Interviewer: What is the target, and where does the binder sit?

Designer: It is the U6 snRNA-associated Sm-like protein LSm1, from Rhabditida. An 86-residue minibinder lays a long loop along one of its strands and rests a helix on the neighbouring sheet. All structures and outcomes here come from computation, not measurement.

Interviewer: The target sequence is MELPDPYLAGAVSLLESLGKKVIVQLRDSRTLIGILSSIDQFGNLVLDETIERIHVDKCYGDIPRGVFLIRGENVVLTGEIDETKKVDLKEVDVTEILNMQQEKIEEKKAEIERRVKILADKGYNISEEKMRYSELLLEDIY

The starting binder is SLEELKKGKKQVEDAFDELIELAKKLENAEGEEREKLREEILKGERELFINASNLPIHKIKVIPPSVEDLKKSKKFMSSLFGVDDN

Structure prediction before any mutation:
Amino acid sequence: MELPDPYLAGAVSLLESLGKKVIVQLRDSRTLIGILSSIDQFGNLVLDETIERIHVDKCYGDIPRGVFLIRGENVVLTGEIDETKKVDLKEVDVTEILNMQQEKIEEKKAEIERRVKILADKGYNISEEKMRYSELLLEDIY
Amino acid sequence: SLEELKKGKKQVEDAFDELIELAKKLENAEGEEREKLREEILKGERELFINASNLPIHKIKVIPPSVEDLKKSKKFMSSLFGVDDN
Repeated sequence: MELPDPYLAGAVSLLESLGKKVIVQLRDSRTLIGILSSIDQFGNLVLDETIERIHVDKCYGDIPRGVFLIRGENVVLTGEIDETKKVDLKEVDVTEILNMQQEKIEEKKAEIERRVKILADKGYNISEEKMRYSELLLEDIY
Repeated sequence: SLEELKKGKKQVEDAFDELIELAKKLENAEGEEREKLREEILKGERELFINASNLPIHKIKVIPPSVEDLKKSKKFMSSLFGVDDN
């Protein structure tokens, strides 16, 4: 019987992707795309020609990052890029995607403030709920 | 086509929902039950790869399989289809 730990099984299967263009999602929701140049015994990755891709709504923008070291414990999802397939998303430049991201953050903050005011008017203790609620909404942005 | 993209999006979301349910059970599982659940997660991972065939990503792996990480991955993968839920 061999039921590999999902963490270890993921690292082993990435050996087949060495030299290939891969996508990696991190625990902080960042998305990195680059050429997988190495995997160490701990599952740490090195990507070459790396971009960080930011998605907002139906748009995305890419930030060049060069050579990027990824700690294995921060990896949530991996895959190989199949460049023969297209997605229905619009590429915008870095400045525009960052502005869109900031607008989403401000939108979420305004929503949180409105919700906190409603709860306060109903007599709830809002300081702890406000922090927890805002953390959940900010995770949705990225 | 749009209808194919909406179908693929739903299939990917359903696959993530199955993985999320398995991850919830894994939080409370020990011994033999835990090993069986890990094997089911690997199967669901393979089904996720099949259901994402319309996306420019293949050989998809989700590591580690926590409920919170799976929810973030579901949202990310679902957004790549570029369609609304309607």

What does E39A/I63K do?

Designer: Binder Glu39, in helix 2, has no steady contact, while loop residue Ile63 touches target Gly10 and pairs backbones with Val76. The variant is less likely to bind, by the model, and has no reliable pose. Lysine may be unwelcome near target Arg27, but neither substitution is isolated.

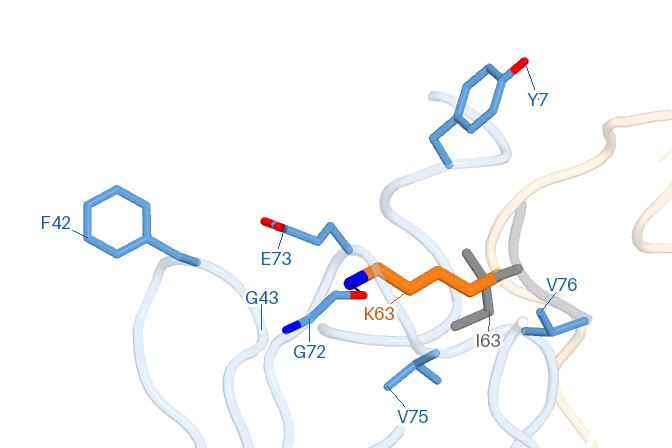
I63K near target Glu73, Val75 and Val76, with the old side chain gray, the new one orange and target residues blue. Here and below, any dashes link polar atoms that lie close in one sampled model; the description keeps to bonds found in a majority of the models.

Interviewer: What about E45Y?

Designer: Glu45, in the binder's loop, has no steady partner in the starting design. Tyrosine is far inferior by the score. The binder cannot be placed with confidence, and the contacts do not explain why.

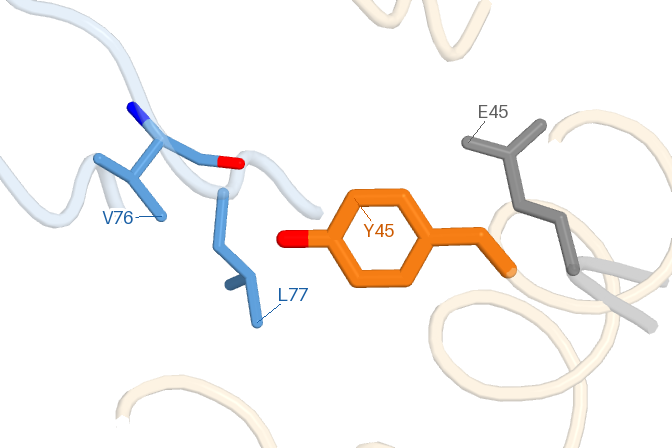
E45Y laid onto the earlier pose, with target Val76 and Leu77.

Interviewer: And S53W/V62W?

Designer: In the binder's loop, Ser53 makes a backbone hydrogen bond with target Lys85, and Val62 rests against target Leu77. By the model, binding becomes much less likely. No dependable pose emerges, perhaps because one or both tryptophans are too bulky.

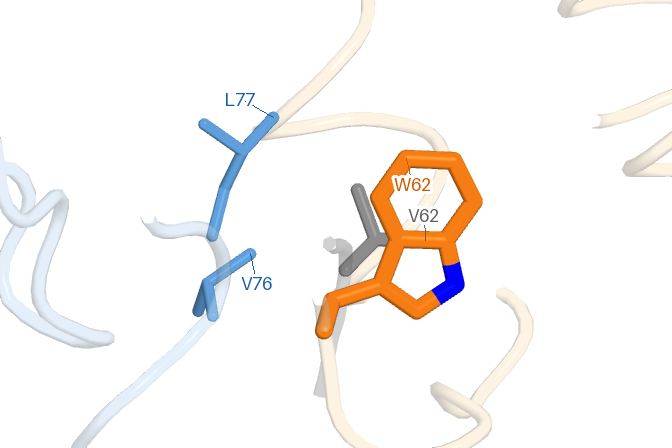
V62W with target Val76 and Leu77.

Interviewer: How does R38Q/V62E fare?

Designer: Binder Arg38, in helix 2, has no lasting contact, and Val62 again starts against target Leu77. The score rates this variant far inferior, and its placement is uncertain. A charge beside leucine is plausibly costly, though R38Q may contribute.

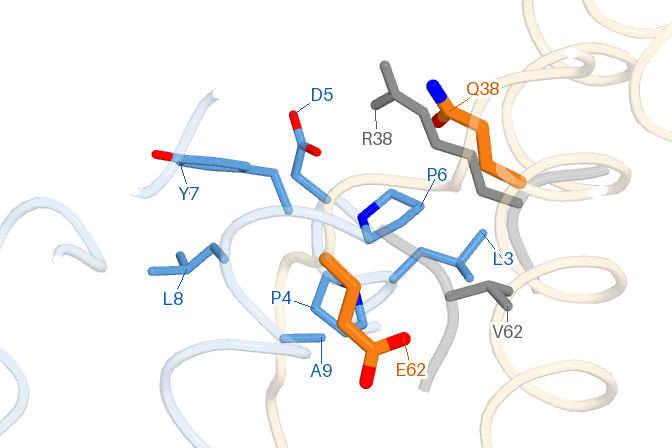
R38Q/V62E laid onto the earlier pose, with target Leu3 through Ala9.

Interviewer: What happens with K43G?

Designer: Binder Lys43 is a loop residue without a steady partner. The variant is superior by the score and becomes the running best. Glycine has no partner either, but binder Lys61 gains contacts with target Ser13 and Glu16, and binder Glu68 no longer sits near the like charge of target Glu139. A more flexible loop may allow these adjustments.

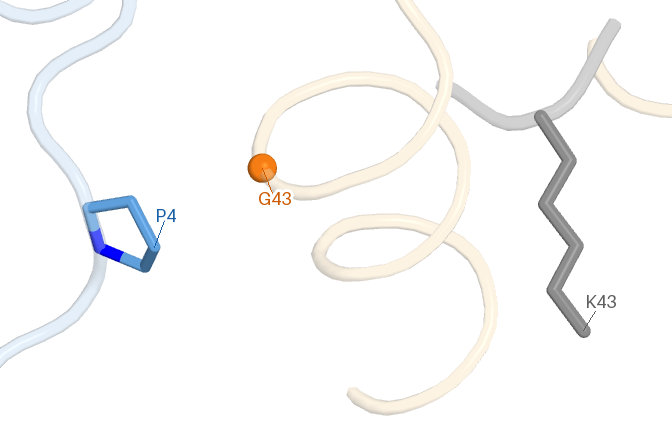
K43G with target Pro4, the old binder laid onto the new pose.

Interviewer: With Gly43 kept, what does K61Q/K72P do?

Designer: Binder Lys61 touches target Ser13, forms a salt bridge with Glu16 and pairs backbones with Thr78. Binder Lys72, in helix 3, only grazes the target. This variant is much less likely to bind, by the model, and lacks a trustworthy pose. The lost charge could be responsible, as could proline disrupting the helix.

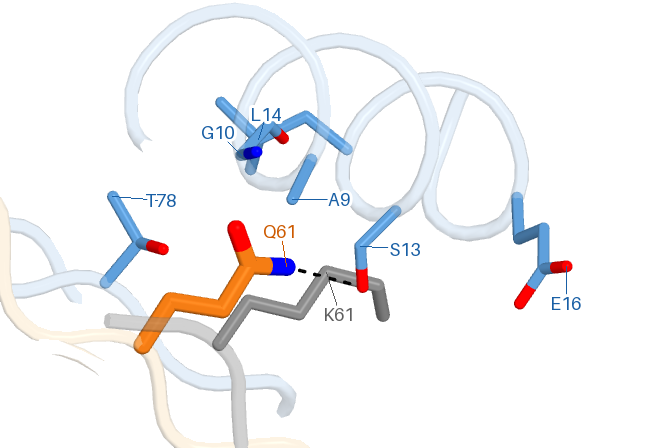
K61Q with target Ser13, Glu16 and Thr78.

Interviewer: And D69A/S73N?

Designer: From binder helix 3, Asp69 forms a salt bridge with target Arg27 and touches Val76, while Ser73 hydrogen-bonds to target Gln25. The pair is far inferior by the score. No clear pose remains, and disturbing either polar contact might account for that.

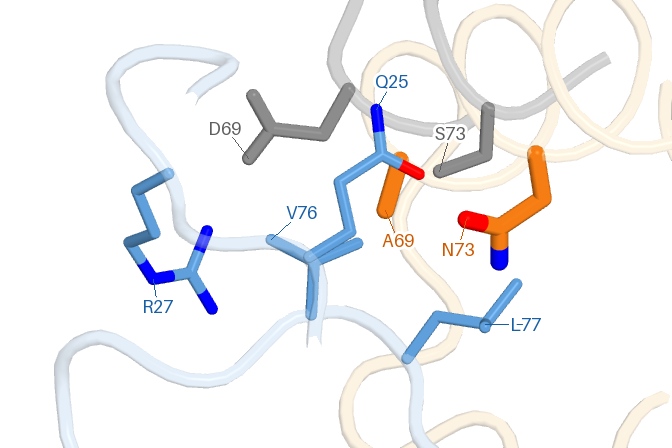
D69A/S73N with target Gln25, Arg27 and Val76.

Interviewer: What about S73A alone?

Designer: It removes the binder hydroxyl that bonds to target Gln25. The model makes binding much less likely. Alanine merely brushes target Gln25, Val76 and Leu77, which suggests that the hydrogen bond matters.

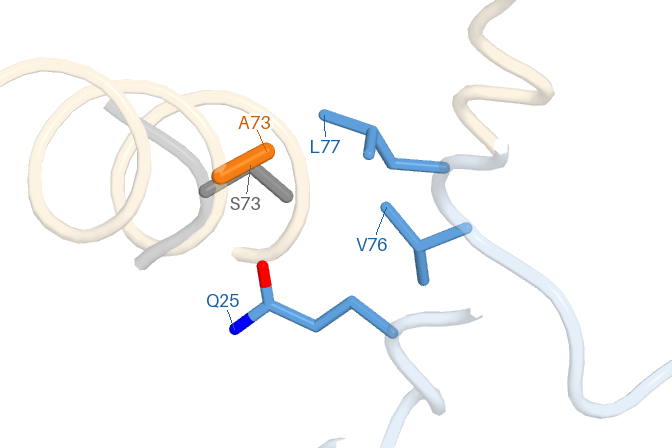
S73A with target Gln25, Val76 and Leu77.

Interviewer: And S73L?

Designer: The same serine gives up its bond to target Gln25, and the score finds the variant inferior to the running best. Leucine lies against target Gln25, Val76 and Leu77, while binder Lys61 loses its salt bridge. Added packing may partly repay the missing hydrogen bond, as the drop is smaller than with alanine.

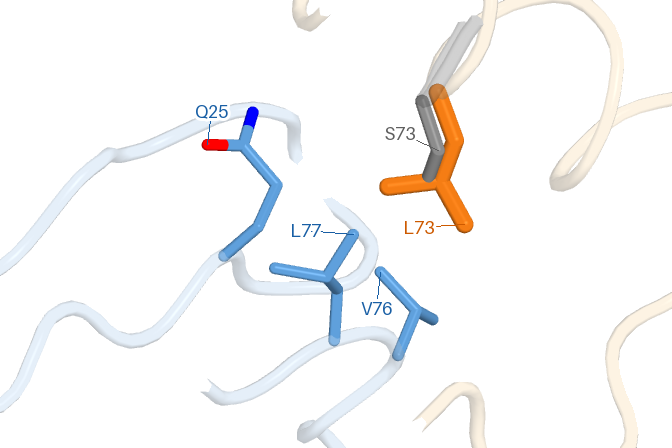
S73L with target Gln25, Val76 and Leu77.

Interviewer: What comes of E35F/H58N?

Designer: Binder Glu35, in helix 2, skims target Leu3. Binder His58, in the loop, lies against target Glu80 and hydrogen-bonds with it through backbone and side chain. Binding is much less likely, by the model. With no reliable pose, the cause is unclear, though asparagine may be a poor stand-in for the histidine ring.

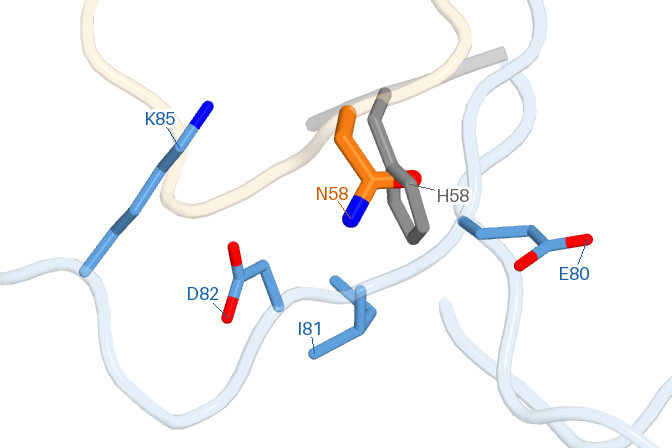
H58N with target Glu80, Asp82 and Lys85.

Interviewer: How about R46F/P65R?

Designer: Both are binder loop positions: Arg46 has no steady contact, and Pro65 just reaches target Arg27. This variant is more likely to bind, by the model, and becomes the running best. Phe46 finds no partner, but Arg65 lies against target Arg27, Glu73 and Val76, pairs backbones with Leu3, and hydrogen-bonds to the backbones of Gly72, Glu73 and Val75. Arginine's reach and several donors probably suit those carbonyls. Binder Ala23 and Leu26 also meet the target's N-terminal segment.

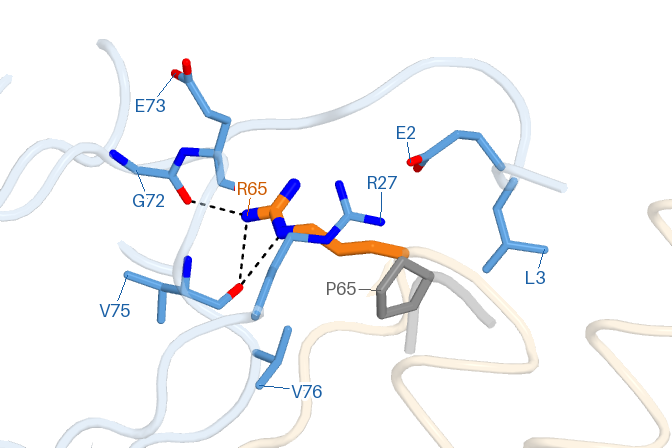
P65R with target Leu3, Arg27, Gly72, Glu73 and Val75.

Interviewer: What if R65P restores the proline, with Phe46 kept?

Designer: That takes away the arginine bonded to the target backbone, and the result is far inferior by the score. Proline holds no steady contact, and binder Ala23 and Leu26 lose their packing. This points to Arg65 as the source of the preceding gain.

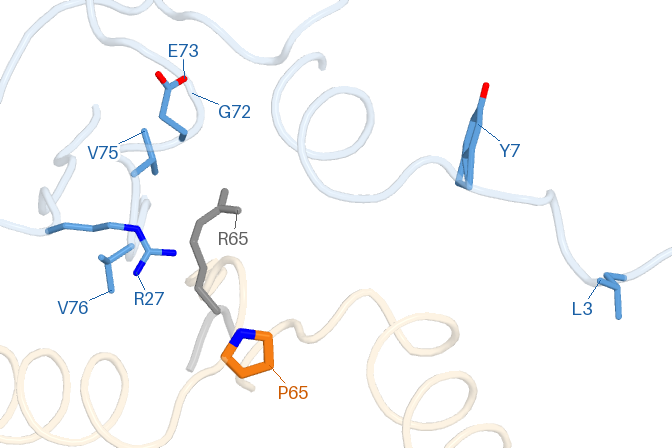
R65P with target Leu3, Gly72, Glu73 and Val75.

Interviewer: What does L55Y do?

Designer: Binder Leu55, in the loop, hardly meets target Lys85. The variant is about level by the score, so leucine stays. Tyrosine hydrogen-bonds to target Arg53 and His55 and touches Val87 and Leu89, but binder Ile57 loses its packing against target Ile23 and Gly79. Gains and losses may cancel.

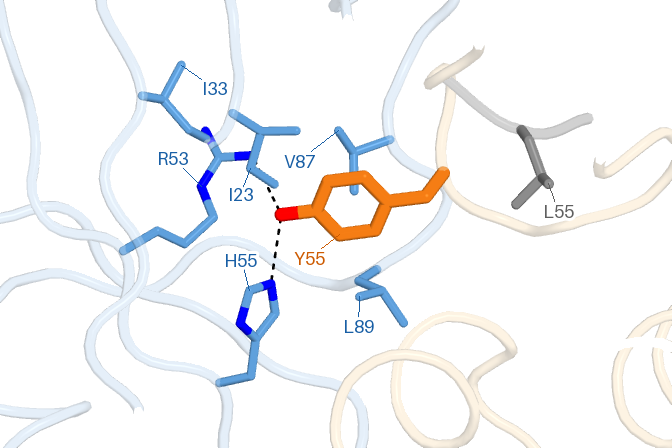
L55Y with target Arg53, His55, Val87 and Leu89.

Interviewer: And E45Y/H58D?

Designer: In the running best, binder Glu45 touches target Tyr7 and Ala9 and hydrogen-bonds to Ser13, while binder His58 holds target Glu80. By the model, this variant is much less likely to bind. Tyr45 contacts target Pro4 and Pro6 instead, and Asp58 keeps the backbone pairing but sits near the like charge of target Asp82. Tyrosine is a plausible cause, given its earlier result alone.

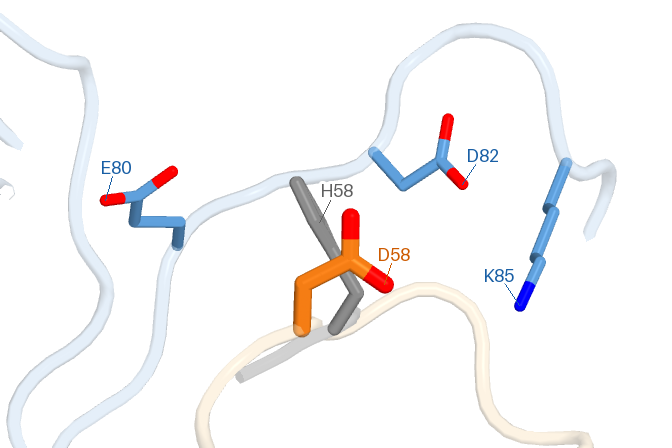
H58D with target Glu80, Asp82 and Lys85.

Interviewer: What about F16Q?

Designer: Binder Phe16, in helix 1, has only a glancing contact with target Leu77. Glutamine proves far inferior by the score, with no dependable pose. So slight a contact explains little, but the ring may support the binder's own fold.

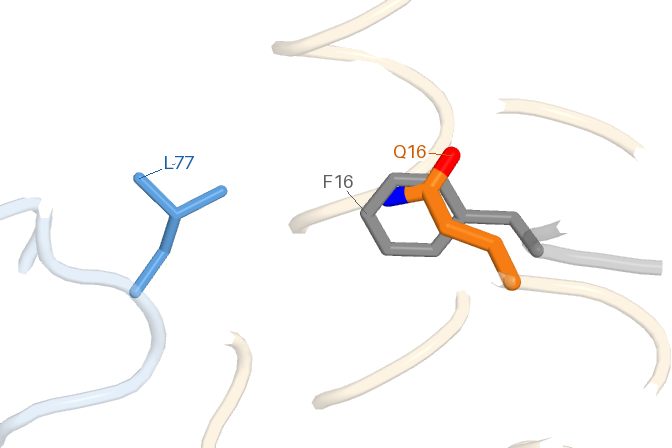
F16Q with target Leu77.

Interviewer: How does H58D/I63D fare?

Designer: Binder His58 holds target Glu80, and binder Ile63 rests on target Val75 and Val76. Binding is about equally likely, by the model, so the running best stands. Both aspartates keep their backbone pairing and add salt bridges, Asp58 to target Lys85 and Asp63 to target Arg27. Repulsion from target Asp82 and lost packing against target Leu3 and Pro4 may offset them.

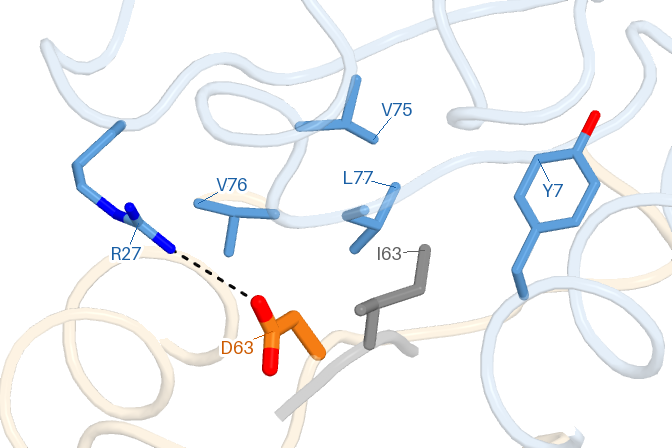
I63D with target Arg27, Val75 and Val76.

Interviewer: And I63D/D69E?

Designer: Binder Ile63 starts on those same valines, and Asp69 bridges to target Arg27 and touches Val76. The variant is superior by the score and becomes the running best. The pose shifts, and both Asp63 and Glu69 form salt bridges with target Arg27. Packing against target Leu3 and Pro4 goes, while contacts with target Ile81, Lys86 and Val87 appear. Two carboxylates around one arginine may explain the gain, but neither substitution can be credited alone.

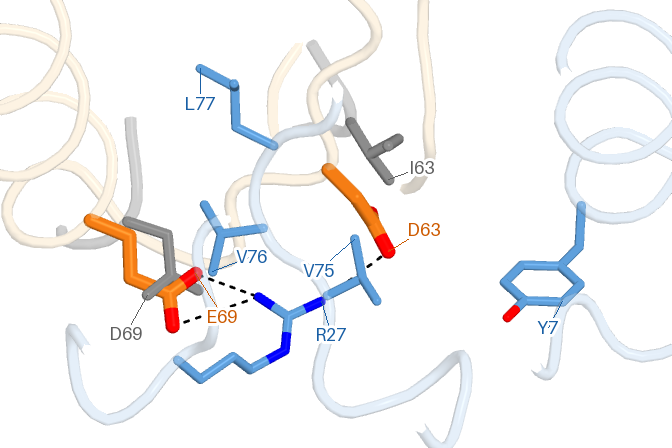
I63D/D69E with target Arg27, Val75 and Val76.

Interviewer: Which design is best overall?

Designer: The one carrying K43G/R46F/I63D/P65R/D69E. By the model, it is far more likely to bind than the start, and its interface is predicted with confidence.

Its sequence is SLEELKKGKKQVEDAFDELIELAKKLENAEGEEREKLREEILGGEFELFINASNLPIHKIKVDPRSVEELKKSKKFMSSLFGVDDN

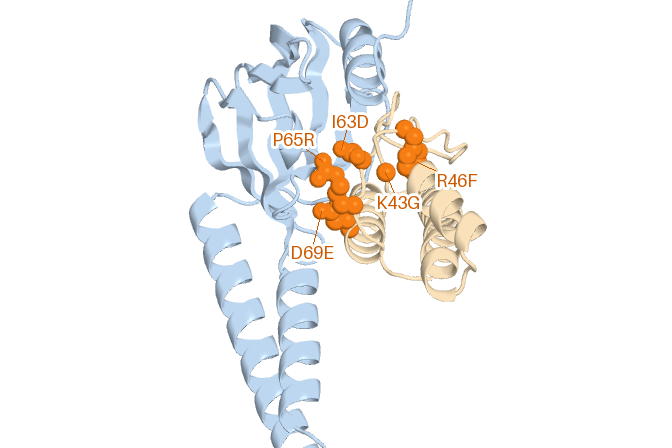
The whole final complex, with the target pale blue, the binder pale orange and side chains that differ from the start as orange spheres.

Interviewer: What does this target want from a binder?

Designer: The predictions favor a loop whose backbone pairs with the target, joining binder positions 56, 58, 61 and 63 to target Asp82, Glu80, Thr78 and Val76. Beside it, the binder's hydrophobic Ile60, Val62, Phe76 and Met77 cover target Leu77.

They also favor acidic side chains at binder positions 63 and 69 around target Arg27, serine at 73 for target Gln25, and glycine at 43. Arginine is preferred to proline at binder position 65, although that comparison precedes the shift in pose. In the final complex it rests against target Arg27, despite the like charge, without its earlier hydrogen bonds.

On the binder, the predictions argue against tyrosine at 45, glutamine at 16, and alanine or leucine at 73. Less certainly, because they come in pairs, they disfavor bulk or negative charge at 62, lysine at 63 and proline in helix 3. Extra contacts, like those of tyrosine at 55, need not improve predicted binding when others are lost in exchange.